Scientist: The target is a methyltransferase from Caldithrix abyssi: MSRYQTIYSLVKSIPPGRVCTYGAIAAMLPGVTARMVGYALHAGPREEEIPWWRVINGRGTISLPPHAGGEAQAALLKNEGVTFAANGRIDLERYLWQPAANH

The starting nanobody, numbered sequentially along its chain, is: DVQLVESGGGLVQPGGSLRLSCAASGRTSRIIIMGWFRQAPGKEREFVVAIVQNVILSDAVSLEGRFTISRDNAKNTVYLQINSLRPEDTAVYYCASRVSLLSASNDRVKSYDYWGQGTLVTVSS

Colleague: All structures and binding effects here are computed predictions rather than measurements.

Scientist: What does tyrosine in place of the binder's Asn106, in CDR3, do? The asparagine touches the target's Pro65 and His67 and hydrogen-bonds to the backbone of His67 and Ala68.

Colleague: It ranks far worse than the starting design, with no reliable binding arrangement. The ring may be too bulky so close to that target loop.

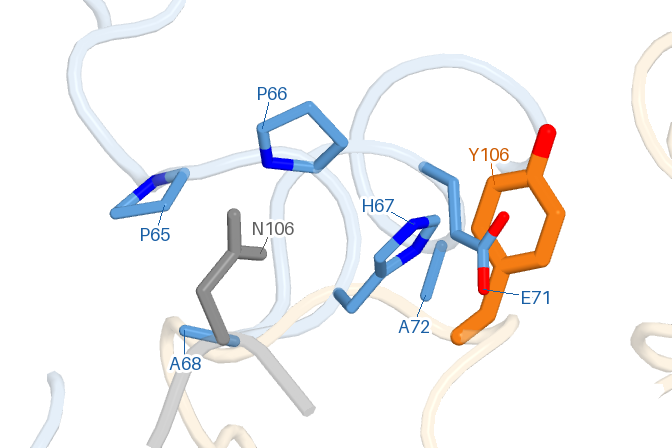
Tyrosine in place of Asn106, overlaid on the earlier pose near Pro65, His67 and Ala68, with the old side chain gray, the new one orange and target residues blue. Here and below, any dashes link polar atoms that lie close in one sampled model; some don't hold up in repeat predictions, and the text doesn't count them.

Scientist: And methionine in place of Ser103, which rests against the target's Ala68?

Colleague: That is predicted to weaken binding greatly. The complex becomes uncertain, leaving no contacts to explain why.

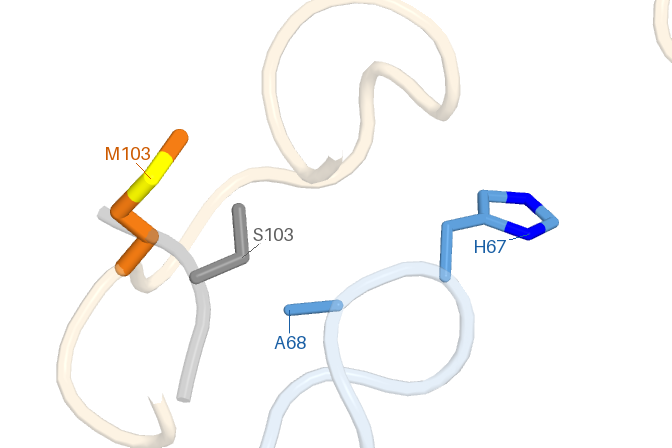
Methionine in place of Ser103, with the target's His67 and Ala68.

Scientist: In CDR2, Gln53 touches the target's Leu76 and hydrogen-bonds to its Asn79. What about phenylalanine in place of Gln53?

Colleague: It ranks far worse, and its placement on the target is unreliable. A rigid ring cannot make the amide's hydrogen bond and may fit poorly against this helix.

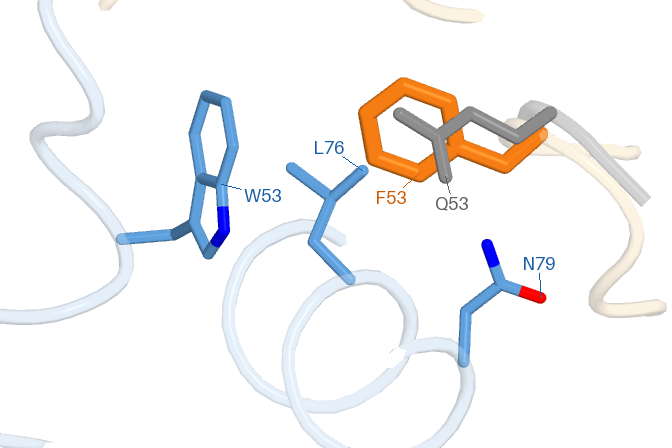
Phenylalanine in place of Gln53, overlaid on the earlier pose near the target's Trp53, Leu76 and Asn79.

Scientist: Also in CDR2, how does valine in place of Leu57 fare? The leucine lies against the target's Glu71.

Colleague: The mutation is predicted to be harmful. Valine still reaches Glu71, but the binder's Val52 trades Ala72 for Ala75, and Arg108 loses its hydrogen bond to His67. The binder's Arg27 gains a salt bridge to Glu47, while Arg30 nears the like-charged Arg46. The shorter side chain may subtly reseat the binder.

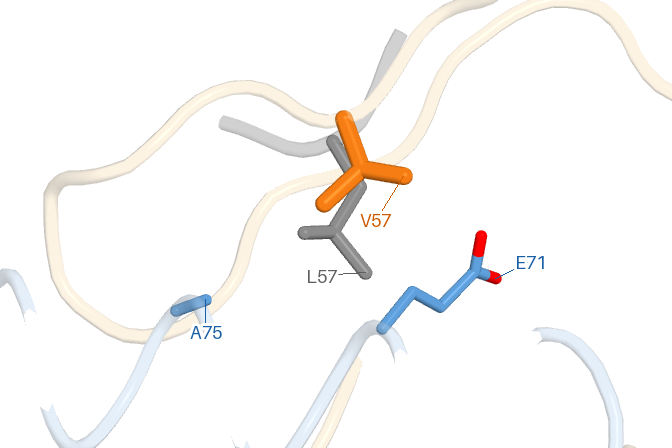
Valine in place of Leu57, with the target's Glu71 and Ala75.

Scientist: Arg108, in CDR3, touches and hydrogen-bonds to the target's His67 and forms a salt bridge with Glu71. What happens with tyrosine in place of Arg108?

Colleague: Predicted binding weakens sharply, and no trustworthy arrangement emerges. Losing the positive partner for Glu71 is a likely cause.

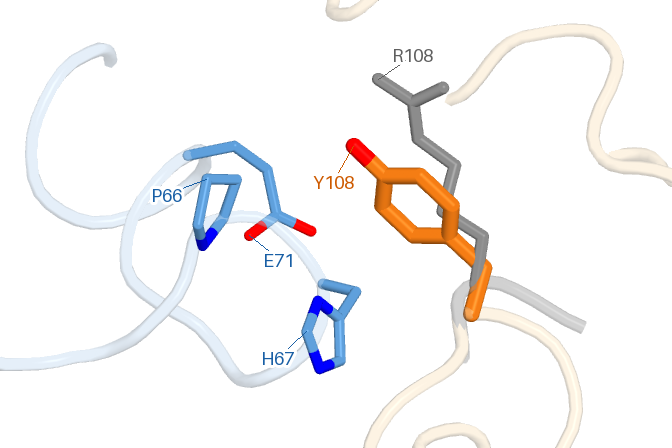
Tyrosine in place of Arg108, with the target's Pro66, His67 and Glu71.

Scientist: What about arginine in place of Leu57, the leucine against that same glutamate?

Colleague: It ranks far worse, with no dependable fit. Although the charges look complementary, Glu71 already pairs with Arg108, and leucine's nonpolar shape may matter more here.

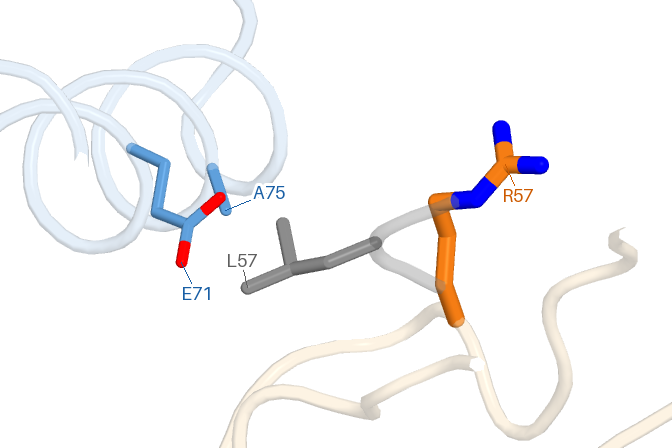
Arginine in place of Leu57, overlaid on the earlier pose near the target's Glu71 and Ala75.

Scientist: And serine in place of Asn106, the residue touching Pro65 and bonding to the backbone of His67 and Ala68?

Colleague: This ranks better and becomes the incumbent. Serine gives up those hydrogen bonds and only grazes His67, while the binder's Leu101 gains contact with the target's Leu64. A smaller residue may let CDR3 settle more snugly, which would also fit tyrosine's result.

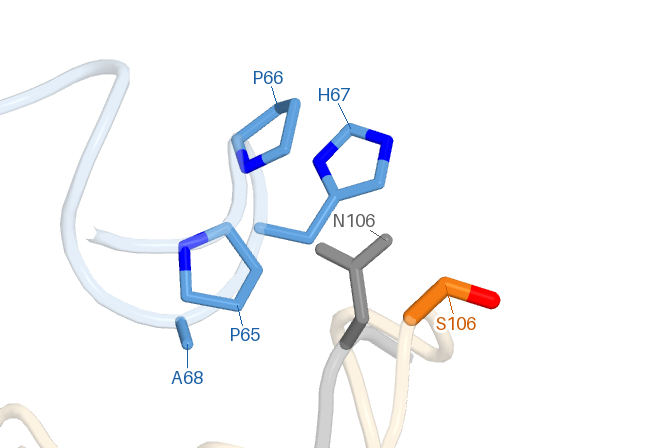
Serine in place of Asn106, with the target's Pro65, Pro66, His67 and Ala68.

Scientist: With Ser106 kept, Leu101 in CDR3 nestles among the target's His42, Trp52, Leu64 and Gly69. How does tyrosine in place of Leu101 do?

Colleague: It is predicted to be very harmful, and the modelled complex is unreliable. A site that accommodates a branched leucine may not suit a long, flat ring.

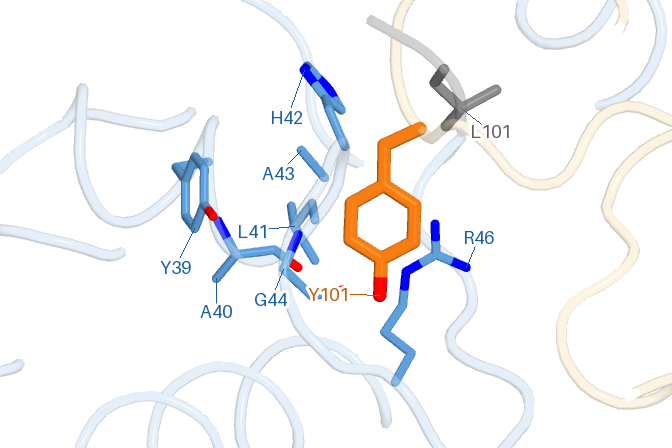
Tyrosine in place of Leu101, overlaid on the earlier pose near the target's Leu41, His42 and Arg46.

Scientist: Asn54, in CDR2, makes no persistent contact with the target. What does aspartate in place of Asn54 do?

Colleague: It ranks worse than the incumbent. Aspartate makes no lasting contact either, so the contacts don't explain the loss.

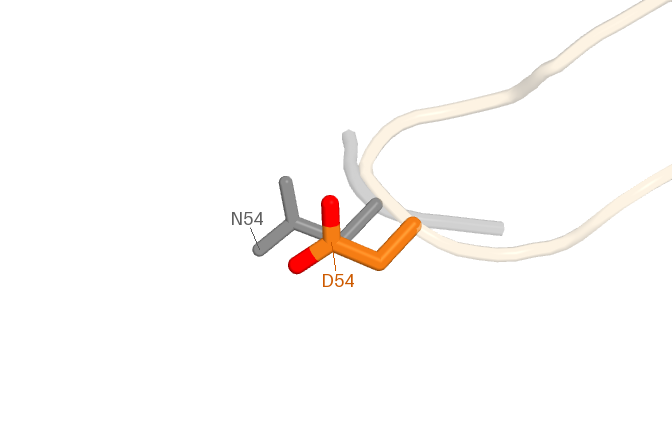
Aspartate in place of Asn54, with no target residue close enough to draw.

Scientist: In this incumbent, Arg108 engages the target through its salt bridge with Glu71. What about tyrosine in place of Arg108 now?

Colleague: Again it ranks far worse, without a credible binding arrangement. The same result in both backgrounds suggests that the charge pair matters.

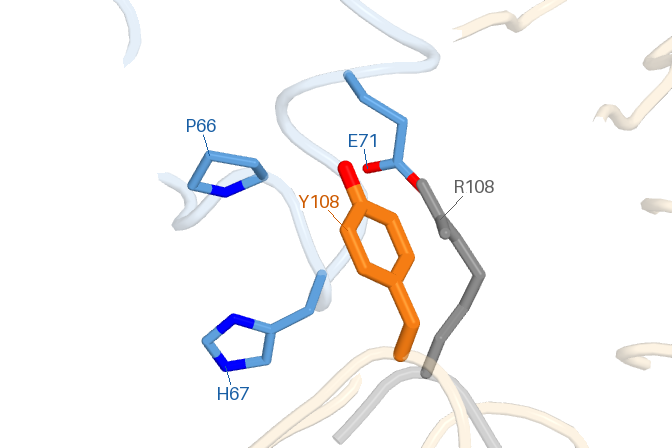
Tyrosine in place of Arg108 in the Ser106 design, with the target's Pro66, His67 and Glu71.

Scientist: And phenylalanine in place of Leu101, amid His42, Trp52, Leu64 and Gly69?

Colleague: A large weakening of binding is predicted, and the binder's position is uncertain. Phenylalanine lacks tyrosine's hydroxyl, so the ring itself seems to be the difficulty.

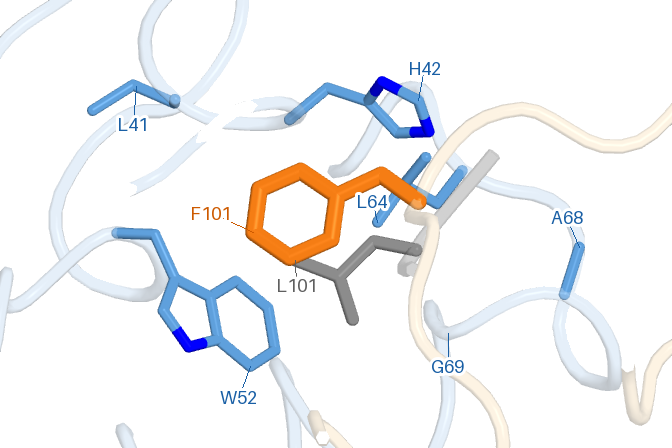
Phenylalanine in place of Leu101, with the target's His42, Trp52, Leu64 and Gly69.

Scientist: Its neighbor Ser100 has no consistent target contact. How does arginine in place of Ser100 fare?

Colleague: Far worse in the ranking, with no well-defined complex. Contacts offer no explanation, though a long, charged side chain could disturb the loop that presents Leu101.

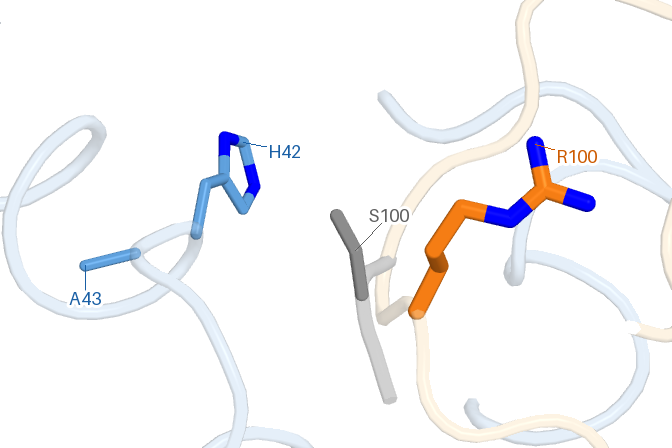
Arginine in place of Ser100, with the target's His42 and Ala43.

Scientist: Arg98, also in CDR3, now simply leans on the target's Ala68. What does leucine in place of Arg98 do?

Colleague: It is predicted to strengthen binding, so the incumbent now carries Leu98 and Ser106. Leucine keeps the Ala68 contact, and the backbone of the binder's Val99 gains a hydrogen bond to Arg46. A nonpolar side chain probably suits alanine's methyl group better than a charged one with no salt bridge to the target.

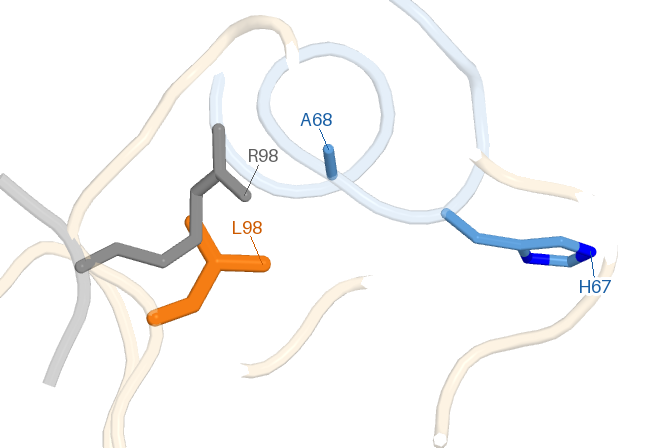
Leucine in place of Arg98, with the target's His67 and Ala68.

Scientist: In that design, what about glycine in place of Leu57, which still lies against Glu71?

Colleague: It ranks far worse. The binder shifts, and position 57 no longer holds contact with the target. Val52 and Gln53 both lose the target's Leu76, and Val99 loses its bond to Arg46. Taken with valine and arginine, this suggests that leucine's size and nonpolar character help seat CDR2.

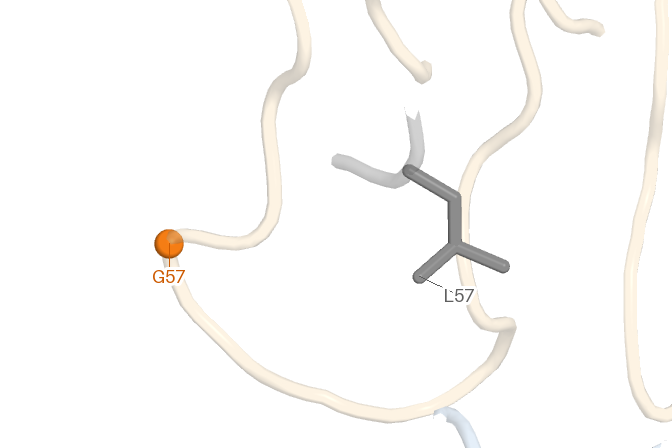
Glycine in place of Leu57, with the old binder overlaid on the new pose and no target residue close enough to draw.

Scientist: Ser103 now only brushes the target's Pro65 and Ala68. And tryptophan in place of Ser103?

Colleague: That is predicted to weaken binding. Despite its size, tryptophan only skims the same residues. The binder's Ala104 gains Pro65, but Leu101 loses both its packing and its backbone hydrogen bond with Gly69. Bulk here may displace the loop, which could account for methionine too.

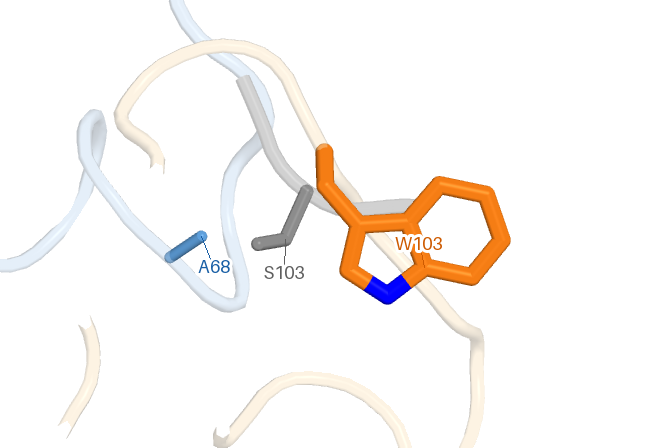
Tryptophan in place of Ser103, with the target's Ala68.

Scientist: What about glycine in place of Leu101? The leucine contacts His42, Trp52, Leu64 and Gly69, and shares that backbone bond with Gly69.

Colleague: The predicted harm is large. Glycine has only faint contact with Trp52, Leu64 and Gly69, and the backbone bond disappears, as does Val99's bond to Arg46. Elsewhere, Gln53 regains its bond to Asn79, Val52 swaps Ala72 for Ala75, and Arg30 approaches the like-charged Arg46. Emptying the site probably removes an anchor.

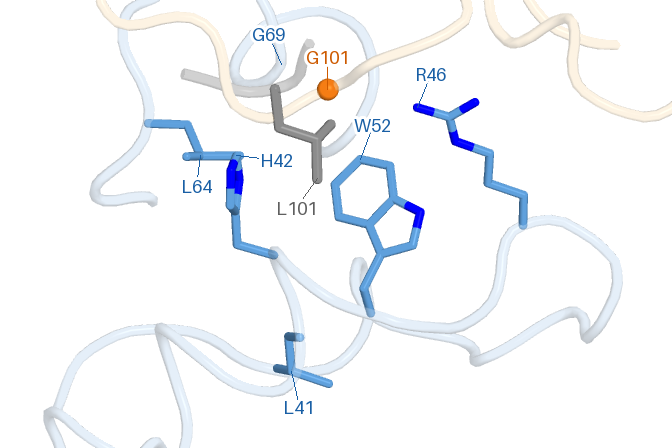
Glycine in place of Leu101, with the target's His42, Trp52, Leu64 and Gly69.

Scientist: With Leu98 present, how does tyrosine in place of Leu101 do in that same site?

Colleague: It ranks worse than the incumbent. Tyrosine hydrogen-bonds to the backbone of Leu41 and His42 and touches Arg46, Leu64 and Gly69. However, it loses Trp52 and the bond to Gly69, and Val99 loses its bond to Arg46. The new polar contacts apparently don't make up for leucine's fit.

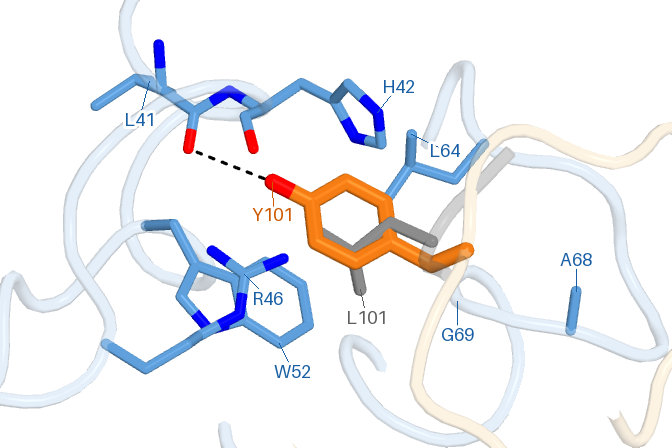
Tyrosine in place of Leu101 in the Leu98 design, with the target's Leu41, His42, Arg46, Trp52, Leu64 and Gly69.

Scientist: Next door, Leu102 rests on the target's His42. What does phenylalanine in place of Leu102 do?

Colleague: It is predicted to be harmless, ranking about the same, and the incumbent stays. The ring keeps His42 and adds Leu64 and Pro65, while Val99's bond to Arg46 goes. The gain and loss may cancel.

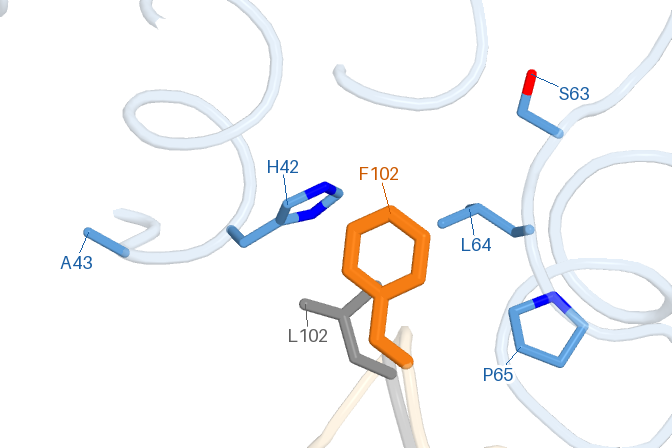
Phenylalanine in place of Leu102, with the target's His42, Leu64 and Pro65.

Scientist: And phenylalanine in place of Leu101 in this incumbent, where leucine sits among His42, Trp52, Leu64 and Gly69?

Colleague: It ranks worse. The ring keeps those neighbors and adds Ala68, but its backbone bond moves from Gly69 to His42. The binder's Ile32, Val55 and Leu57 gain Trp52, Leu76 and Ala72 respectively, whereas Ile33 loses Ala72, Leu98 loses Ala68 and Val99 loses its bond to Arg46. The ring seems to fit only by rearranging the interface.

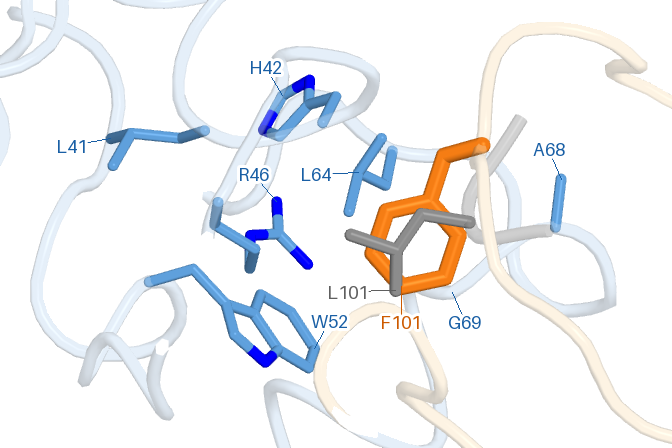
Phenylalanine in place of Leu101 in the Leu98 design, with the target's His42, Trp52, Leu64, Ala68 and Gly69.

Scientist: Which design is best overall?

Colleague: The one with serine in place of Asn106 and leucine in place of Arg98. It ranks far better than the start, and its predicted interface is moderately confident. Its sequence is: DVQLVESGGGLVQPGGSLRLSCAASGRTSRIIIMGWFRQAPGKEREFVVAIVQNVILSDAVSLEGRFTISRDNAKNTVYLQINSLRPEDTAVYYCASLVSLLSASSDRVKSYDYWGQGTLVTVSS

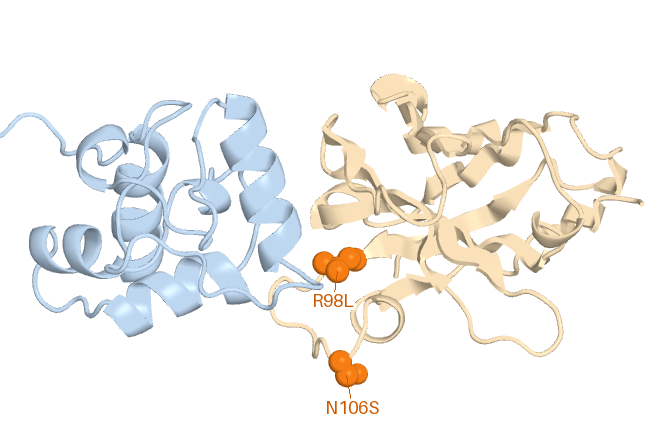
The final complex, with the target pale blue, the binder pale orange and the side chains that differ from the start as orange spheres.

Scientist: So what does this target want from a binder?

Colleague: The predictions favor leucine at binder position 101, among the target's His42, Trp52, Leu64 and Gly69, with a backbone bond to Gly69. They favor arginine at 108 to pair with Glu71, leucine at 57 against that glutamate, nonpolar leucine at 98 against Ala68, and small serines at 103 and 106. Either leucine or phenylalanine suits 102, beside His42.

Ile33, Val52, Gln53 and Val55 cover the target helix from Ala72 to Asn79, while Ile32 and Val99 meet Arg46 and Ser111 bonds to the His67 backbone. Of these, only Gln53 is tested.

The predictions argue against rings or glycine at 101, shortening or charging 57, bulk at 103 or 106, phenylalanine at 53 and tyrosine at 108. Arginine at 100 and aspartate at 54 are also disfavored, so even positions without steady target contact need care.